The target was a VOC family protein from Parasphingorhabdus: MITGLHHVQLAMPEAGEEQAREFYSELLDIPERTKPATLQANGGCWFEKEQVRVHLGIERDFRPAKKAHPAFQASDFHNLMEKLKNAGYRIQSAEPVDHHSRFFVNDPFGNRIEFINAESEF

The starting binder was an antibody Fv: VH: EVQLVQSGAEVKKPGASVKVSCKASGYISPGYDIHWVRQAPGQGLEWIGGINPYYGSTFYRRKFQGRVTMTADTSTSTVYMELSSLRSEDTAVYYCARQDNRTRKMEYWGQGTLVTVSS VL: DVQVTQSPSSLSASVGDRVTITCRSSESAQNLRGRNRLSWYLHKPGKAPQLLIYEASKRASGVPDRFSGSGSGTDFTLTISSLQPEDFATYYCQQSRYMLGTFGQGTKVEIK

Computed backbone of the complex, before any changes:
Amino acid sequence: MITGLHHVQLAMPEAGEEQAREFYSELLDIPERTKPATLQANGGCWFEKEQVRVHLGIERDFRPAKKAHPAFQASDFHNLMEKLKNAGYRIQSAEPVDHHSRFFVNDPFGNRIEFINAESEF
Amino acid sequence: EVQLVQSGAEVKKPGASVKVSCKASGYISPGYDIHWVRQAPGQGLEWIGGINPYYGSTFYRRKFQGRVTMTADTSTSTVYMELSSLRSEDTAVYYCARQDNRTRKMEYWGQGTLVTVSS
Amino acid sequence: DVQVTQSPSSLSASVGDRVTITCRSSESAQNLRGRNRLSWYLHKPGKAPQLLIYEASKRASGVPDRFSGSGSGTDFTLTISSLQPEDFATYYCQQSRYMLGTFGQGTKVEIK
């Protein structure tokens, strides 16, 4: 039986680790977790906080997907949106889903990321 | 050597749009963004935004959100900045510059493009 | 938006003078790994800006050692130890943390 989503694997180019840390750790407040020693040669970064687990793997000839994306539930949703705007990210508005506001941002590598307000607007 | 060559001067009327090009010397790489910076007469440098030409991802200063669009054509190693709904205060010299994403230094600059908005 | 403020807005100086320009960012330019995303540029009329300093204190290639940068977090300083005739120009700091590229308002250094 599937019991939940364990983590999301995203990709980035070689030498993308510093940019990934700035977005996922510094802005989104998802701390970096040290990868197991057996996986460190592959490069990349793991970001984990409670149930949120986001892994950035290195992909040679990386190209971001245009449609595929993860969606994060966000508390303090409007403050998160302002934090991203103030960091220079472009907020892409979208229609609410089931009375929950949402927006999209591209991470530094062009990965499409959705943020959904954990609180209902209604 | 990295060279950035911009399109020529433009004269526009208020309400129009302008599209300025910036051609990099045969090179697009994921490690570098192209930024746009302008200087109006008697004013300082003003950052507008940028684009990663390899991924096509864009980021704009909040002031310009809704009026600026940046695009890239990888086949010609050219990026474009389009500014719409022009006003007289948009009269400026517009520069493109290449930023190294690791160090955030902008070491290579285009020659500048004068855009004049007058009725 | 991040505010970046330089001081002074202008100054007059003579060749050989020591010149100090300050830059304050409303938000920290320092990332969690300790890198300061703060650069300094020189700009003369009719020319493109020229990079002098990046990461607060590192000189760009070909920049004379009379130019030095210091500071961390929100407060930064550009120092010209002995002003030369070619150094009369407008100087800008730039905060570029995250996806930002915000410039200070500039400091014009004029001959006395």

The site combined an acidic helix (Glu18, Glu22 and Glu26, with Arg21 among them), a helix end and loop running from Glu82 to Arg90, and loops around Arg63 and Phe109. Binder residues carry H: or L: for the heavy or light chain, target residues have no prefix, and numbering is sequential along each chain. All structures and binding outcomes here were predicted by computer, and none was measured.

The first step, L:M99F, changed a CDR-L3 methionine that lay against Gly88 and Tyr89 and shared a backbone hydrogen bond with Ala87. With this mutation, the binder's predicted hold on the target loosened sharply. The variant could not be placed reliably, so its contacts were unknown. Perhaps a rigid ring could not fit where the flexible methionine had. The start remained the running best.

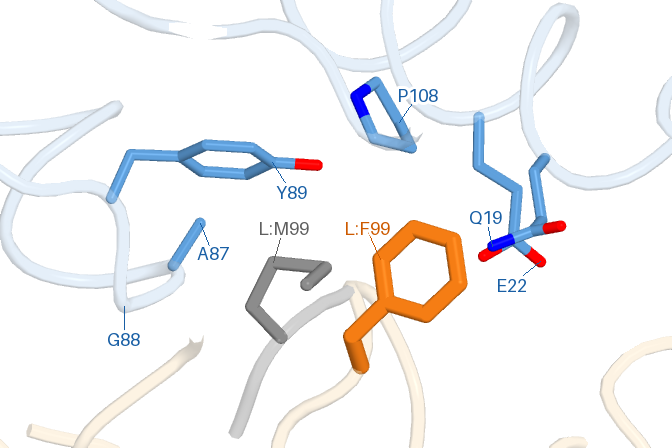
L:M99F is shown near target Ala87, Gly88 and Tyr89, with the old side chain gray, the new one orange and target residues blue. In every panel, a dashed line is a polar contact in that particular model; some don't hold up in repeat predictions, and the text doesn't count them.

The next step paired L:M99F with L:L100E, replacing both that methionine and a leucine that rested on Ala87. For this pair, the model expected binding to fall steeply. Again no trustworthy structure emerged. Since L:M99F alone had produced a large loss, the glutamate's own effect could not be judged.

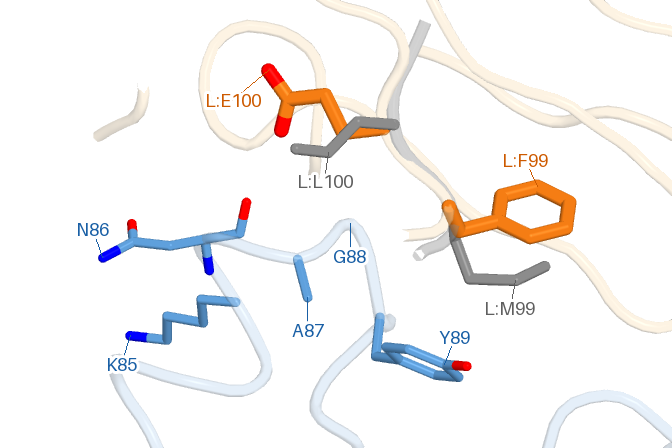
L:M99F and L:L100E are shown beside target residues Lys85 to Tyr89.

In CDR-L1, L:L32N replaced a leucine that touched Glu26 and hydrogen-bonded to it through the binder's backbone. Given this mutation, the variant was expected to roughly equal the running best, and it was not kept. Asparagine preserved both contacts, and L:Arg35 gained a salt bridge to Glu18. The leucine side chain apparently mattered little, as a backbone bond needs no particular side chain.

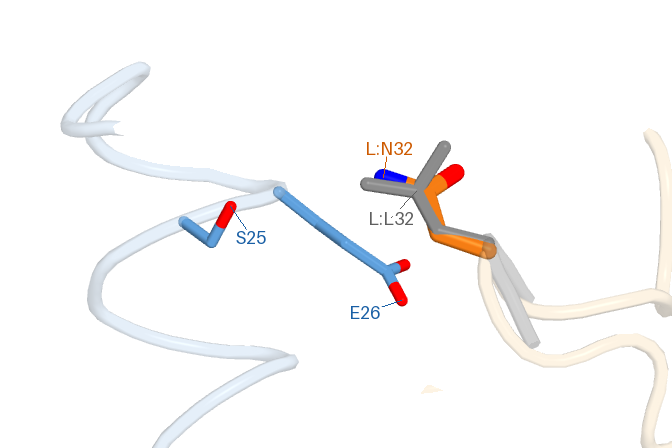
L:L32N is shown with target Ser25 and Glu26.

L:L32Y exchanged the same leucine on Glu26 for an aromatic residue. One would have expected this variant to bind more weakly than the running best, according to the model. Its placement was too uncertain to reveal a cause, although a broad, stiff ring may have been hard to accommodate against the helix.

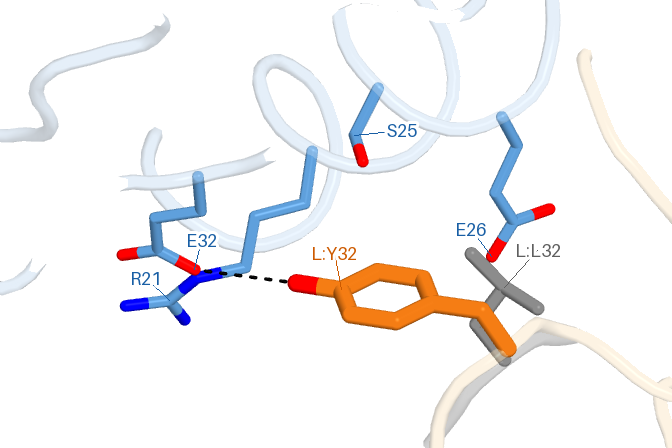
L:L32Y is shown with target Arg21, Ser25, Glu26 and Glu32.

L:L100R put a positive charge in place of the leucine resting on Ala87. This mutation was likely an improvement, and the variant became the running best. Arginine still lay against Ala87 and added a hydrogen bond to the backbone of Asn86. Carbonyls at the end of a helix often lack partners, so a long hydrogen-bond donor plausibly suited this spot.

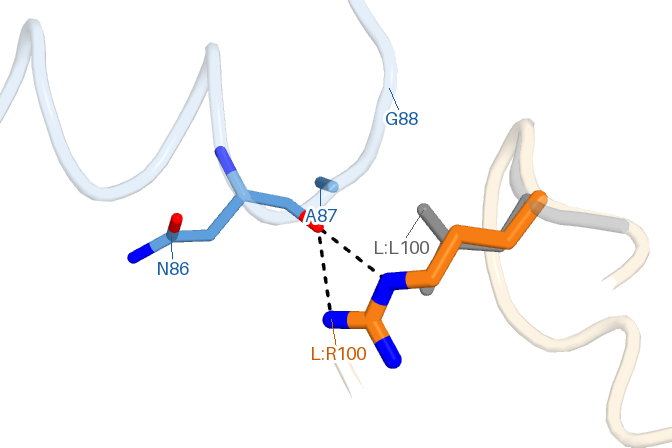
L:L100R is shown with target Asn86, Ala87 and Gly88.

H:S57V and L:R33E came together. H:Ser57 had only grazed Pro108 and Gly110, while L:Arg33 had formed a salt bridge with Glu18 but pressed against the like-charged Arg21. With both mutations in place, predicted binding rose, and both were carried forward. H:Val57 settled on Asn106. L:Glu33 paired with Arg21, though it now lay against the like-charged Glu18, which gained a salt bridge from L:Arg35. H:Pro30 lost contact with Pro13. Better packing, better charge pairing or both could have been responsible, since neither mutation was tried alone.

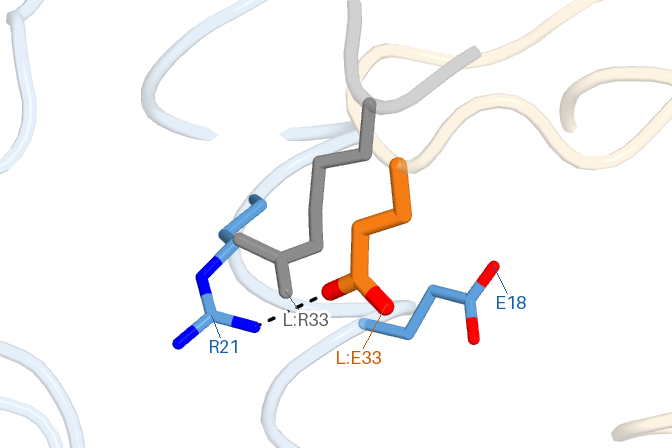
L:R33E is shown with target Glu18 and Arg21.

L:R37Y removed an arginine that formed salt bridges with Glu18 and Glu22. With this mutation, the modelled hold on the target was essentially unchanged, and the arginine stayed. Tyrosine only brushed the two glutamates, while L:Tyr98 gained a backbone hydrogen bond to Glu22. That bond may have compensated, or the bridges may have been worth little, as is common where water competes for the charges.

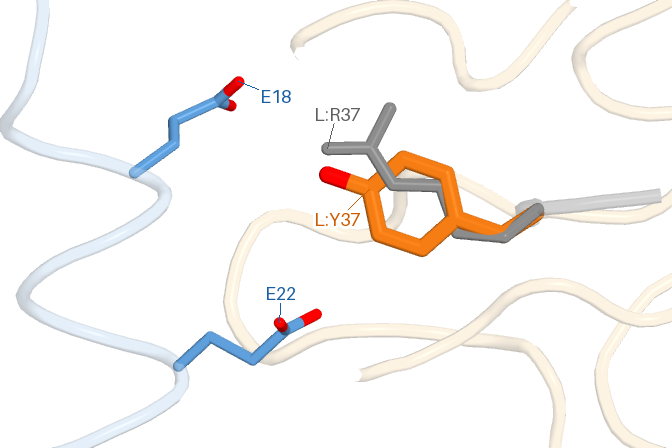
L:R37Y is shown with target Glu18 and Glu22.

L:Y98V shortened a CDR-L3 tyrosine that lay across Glu22, Glu26, Leu27 and Ala87 and hydrogen-bonded to Glu26. For this mutation, the model expected binding to fall. Valine scarcely reached Ala87, and the heavy chain's contacts shifted, with gains at Gln19, Gly88 and Tyr89 and losses at Lys85, Arg90 and Asn106. A small branched side chain probably could not span the two helices as the ring had.

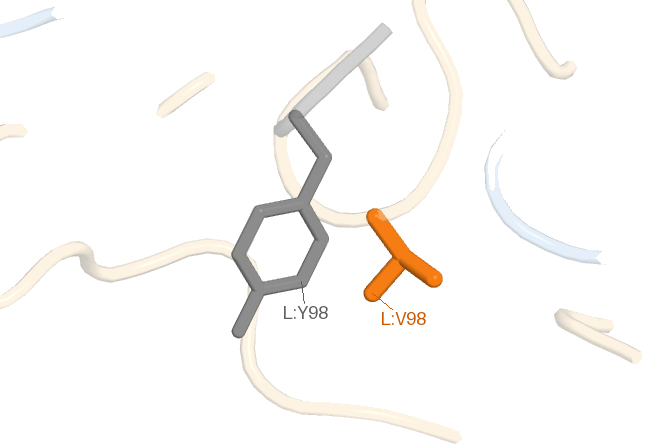
L:Y98V is shown with the old binder laid onto the new pose, and no target residue is near enough to be drawn.

In CDR-H3, H:N101S altered an asparagine that, in the running best, only skimmed Gln19. Given this mutation, the variant was expected to match the running best, and it was set aside. Serine made the same faint contact, suggesting that the position contributed little.

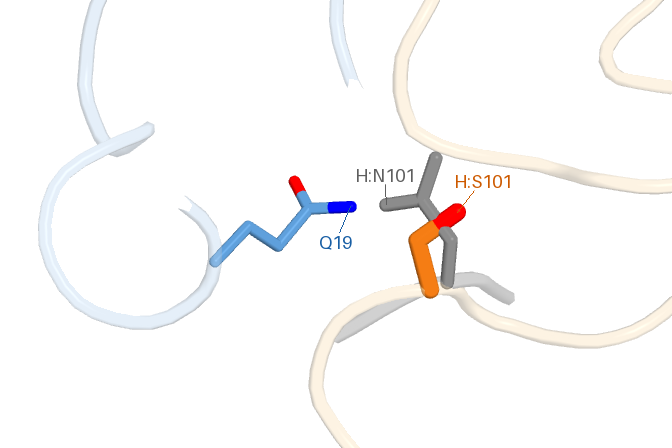
H:N101S is shown with target Gln19.

In CDR-H2, H:T58E replaced a threonine that scarcely touched Arg90. From the prediction, one would have expected this variant to bind more tightly than the running best, which it replaced. Glutamate lay along Arg90 and formed a salt bridge with it, and H:Tyr60 gained a backbone-to-backbone hydrogen bond with Gly88. The longer, acidic side chain probably supplied both the reach and the charge to secure this loop.

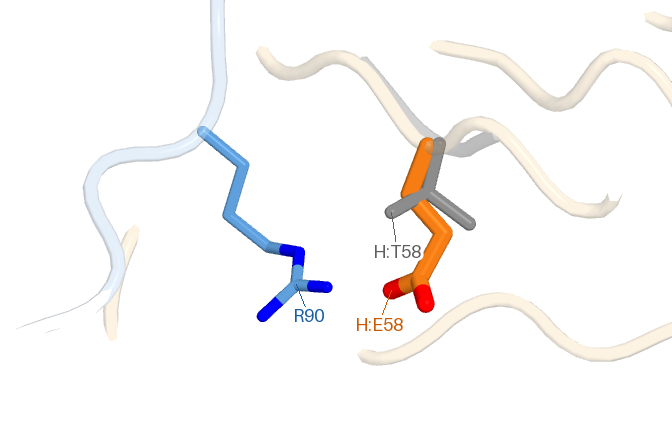
H:T58E is shown with target Arg90.

L:Y98F removed only the hydroxyl from the tyrosine lying on Glu22, Glu26, Leu27 and Ala87. This mutation was likely a wash, and tyrosine was retained. Phenylalanine lost Glu22 but kept the other contacts. Read beside the valine result, this suggested that the ring mattered and the hydroxyl was dispensable.

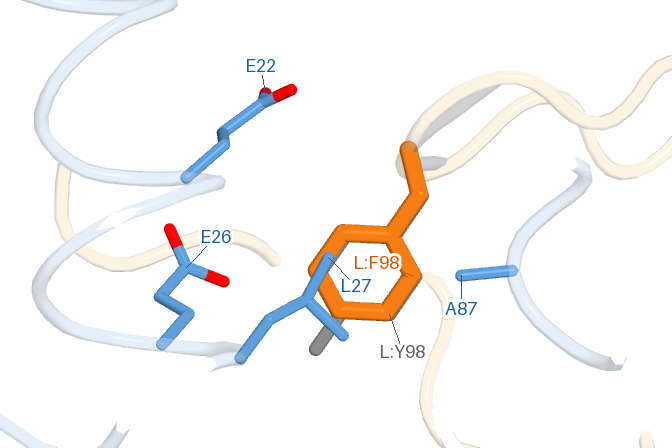
L:Y98F is shown with target Glu22, Glu26, Leu27 and Ala87.

L:N31R replaced an asparagine hydrogen-bonded to Glu18. With it in place, computed binding stayed level, so the running best stood. Arginine formed salt bridges with Glu18, Glu22 and Glu26 and bonded to the backbone of Glu18. However, L:Glu33 lost its bridge to Arg21, and both it and L:Arg35 stopped packing against Glu18. The gains and losses may have cancelled.

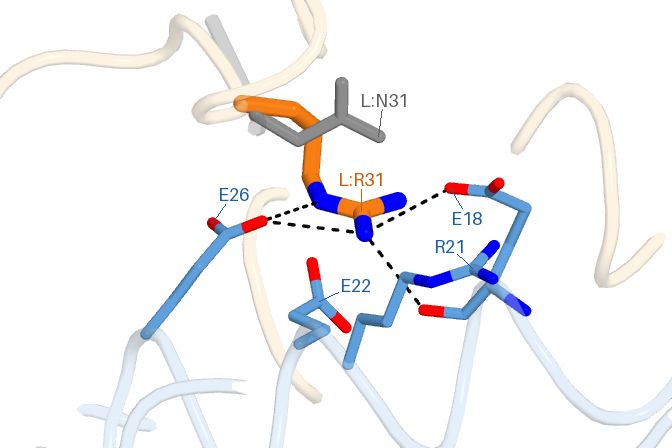
L:N31R is shown with target Glu18, Arg21, Glu22 and Glu26.

L:L32R returned to the leucine that touched Glu26 and bonded to it through the backbone. With this mutation, the predicted hold was about the same, and leucine stayed. Arginine kept both contacts and added a hydrogen bond to Ser25, while L:Tyr98 lost contact with Glu26. Because this long, flexible residue was tolerated, tyrosine's trouble here seemed to be shape more than length.

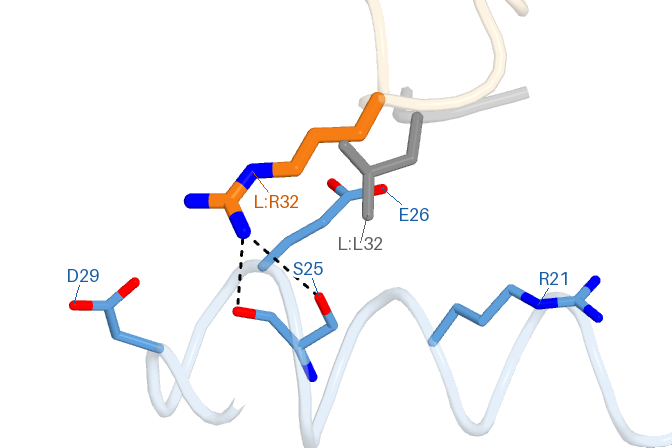
L:L32R is shown with target Arg21, Ser25, Glu26 and Asp29.

Another step combined H:Y54F with L:R35W. H:Tyr54 had rested on Arg63 and made a backbone hydrogen bond to it, and L:Arg35 had formed a salt bridge with Glu18. For this pair, the model expected binding to hold steady, and neither was adopted. Phenylalanine kept both Arg63 contacts, whereas tryptophan found no lasting partner. H:Arg104 picked up a bridge to Glu18, L:Glu33 was no longer close to like charges, and L:Tyr98 lost contact with Glu26. The rearranged charges may have offset the missing arginine.

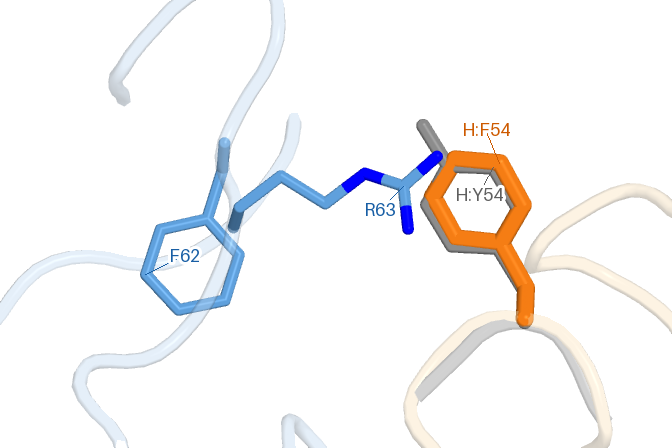
H:Y54F is shown with target Phe62 and Arg63.

H:Y54A removed the whole ring that lay on Arg63. Given this mutation, the variant was expected to bind about as well as the running best, which was retained. Alanine made no stable contact, H:Tyr55 gained one with Pro13, and H:Val57 left Asn106. The Arg63 contacts thus appeared to be either minor or easily replaced.

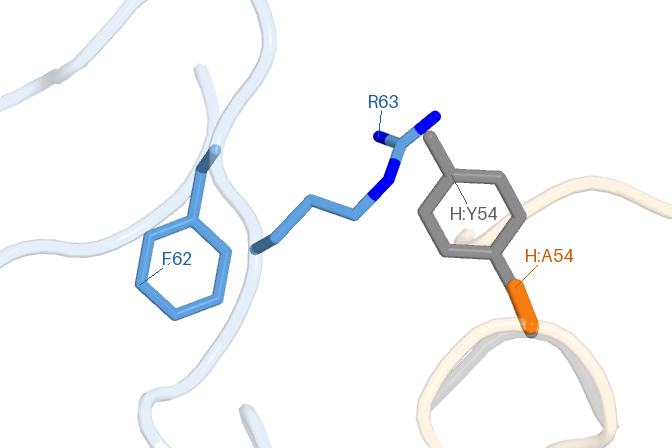
H:Y54A is shown with target Phe62 and Arg63.

H:N101S was also combined with L:R35K, changing the asparagine that skimmed Gln19 and the arginine paired with Glu18. One would have expected this variant to bind about as tightly as the running best, and it was not kept. Serine again grazed Gln19, and lysine preserved the packing and salt bridge, presumably because it offered the same charge. L:Asn31 lost its bond to Glu18 and L:Tyr98 its contact with Glu26, at no evident cost.

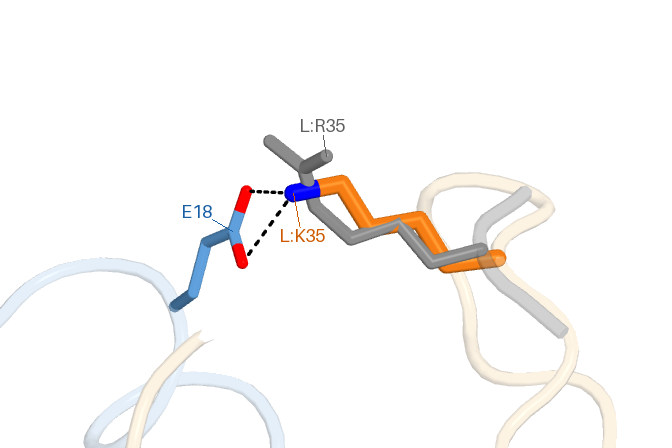
L:R35K is shown with target Glu18.

The best design overall carried H:S57V, H:T58E, L:R33E and L:L100R, and was predicted to bind far better than the start: VH: EVQLVQSGAEVKKPGASVKVSCKASGYISPGYDIHWVRQAPGQGLEWIGGINPYYGVEFYRRKFQGRVTMTADTSTSTVYMELSSLRSEDTAVYYCARQDNRTRKMEYWGQGTLVTVSS VL: DVQVTQSPSSLSASVGDRVTITCRSSESAQNLEGRNRLSWYLHKPGKAPQLLIYEASKRASGVPDRFSGSGSGTDFTLTISSLQPEDFATYYCQQSRYMRGTFGQGTKVEIK

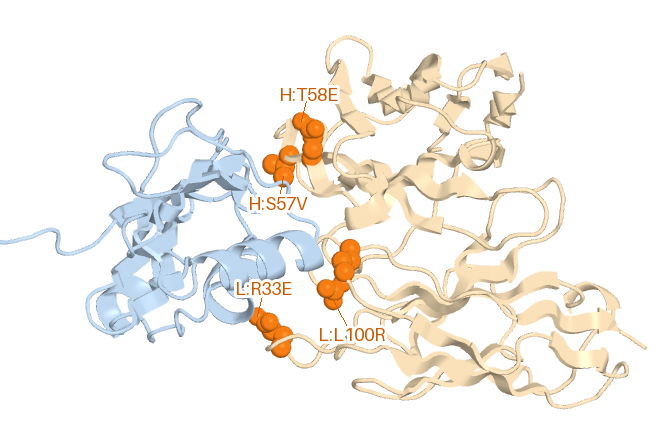
The final complex is shown with the target pale blue, the binder pale orange and the side chains that differ from the start as orange spheres.

Taken together, the predictions favored a binder anchored on the target's Asn86 to Arg90 stretch and the neighbouring acidic helix. In CDR-L3 that meant an aromatic ring at L:98 to span the helices, methionine at L:99 against Gly88 and Tyr89, and arginine at L:100 to reach the Asn86 backbone. In CDR-H2 it meant glutamate at H:58, facing Arg90. Valine at H:57 and glutamate at L:33 were favored as a pair.

The predictions were largely indifferent to the substitutions tried at H:54, H:101, L:31, L:35 and L:37, and extra positive charge in CDR-L1 brought no net gain despite the acidic helix opposite. The choices they argued against were valine at L:98, tyrosine at L:32 and, most strongly, phenylalanine at L:99.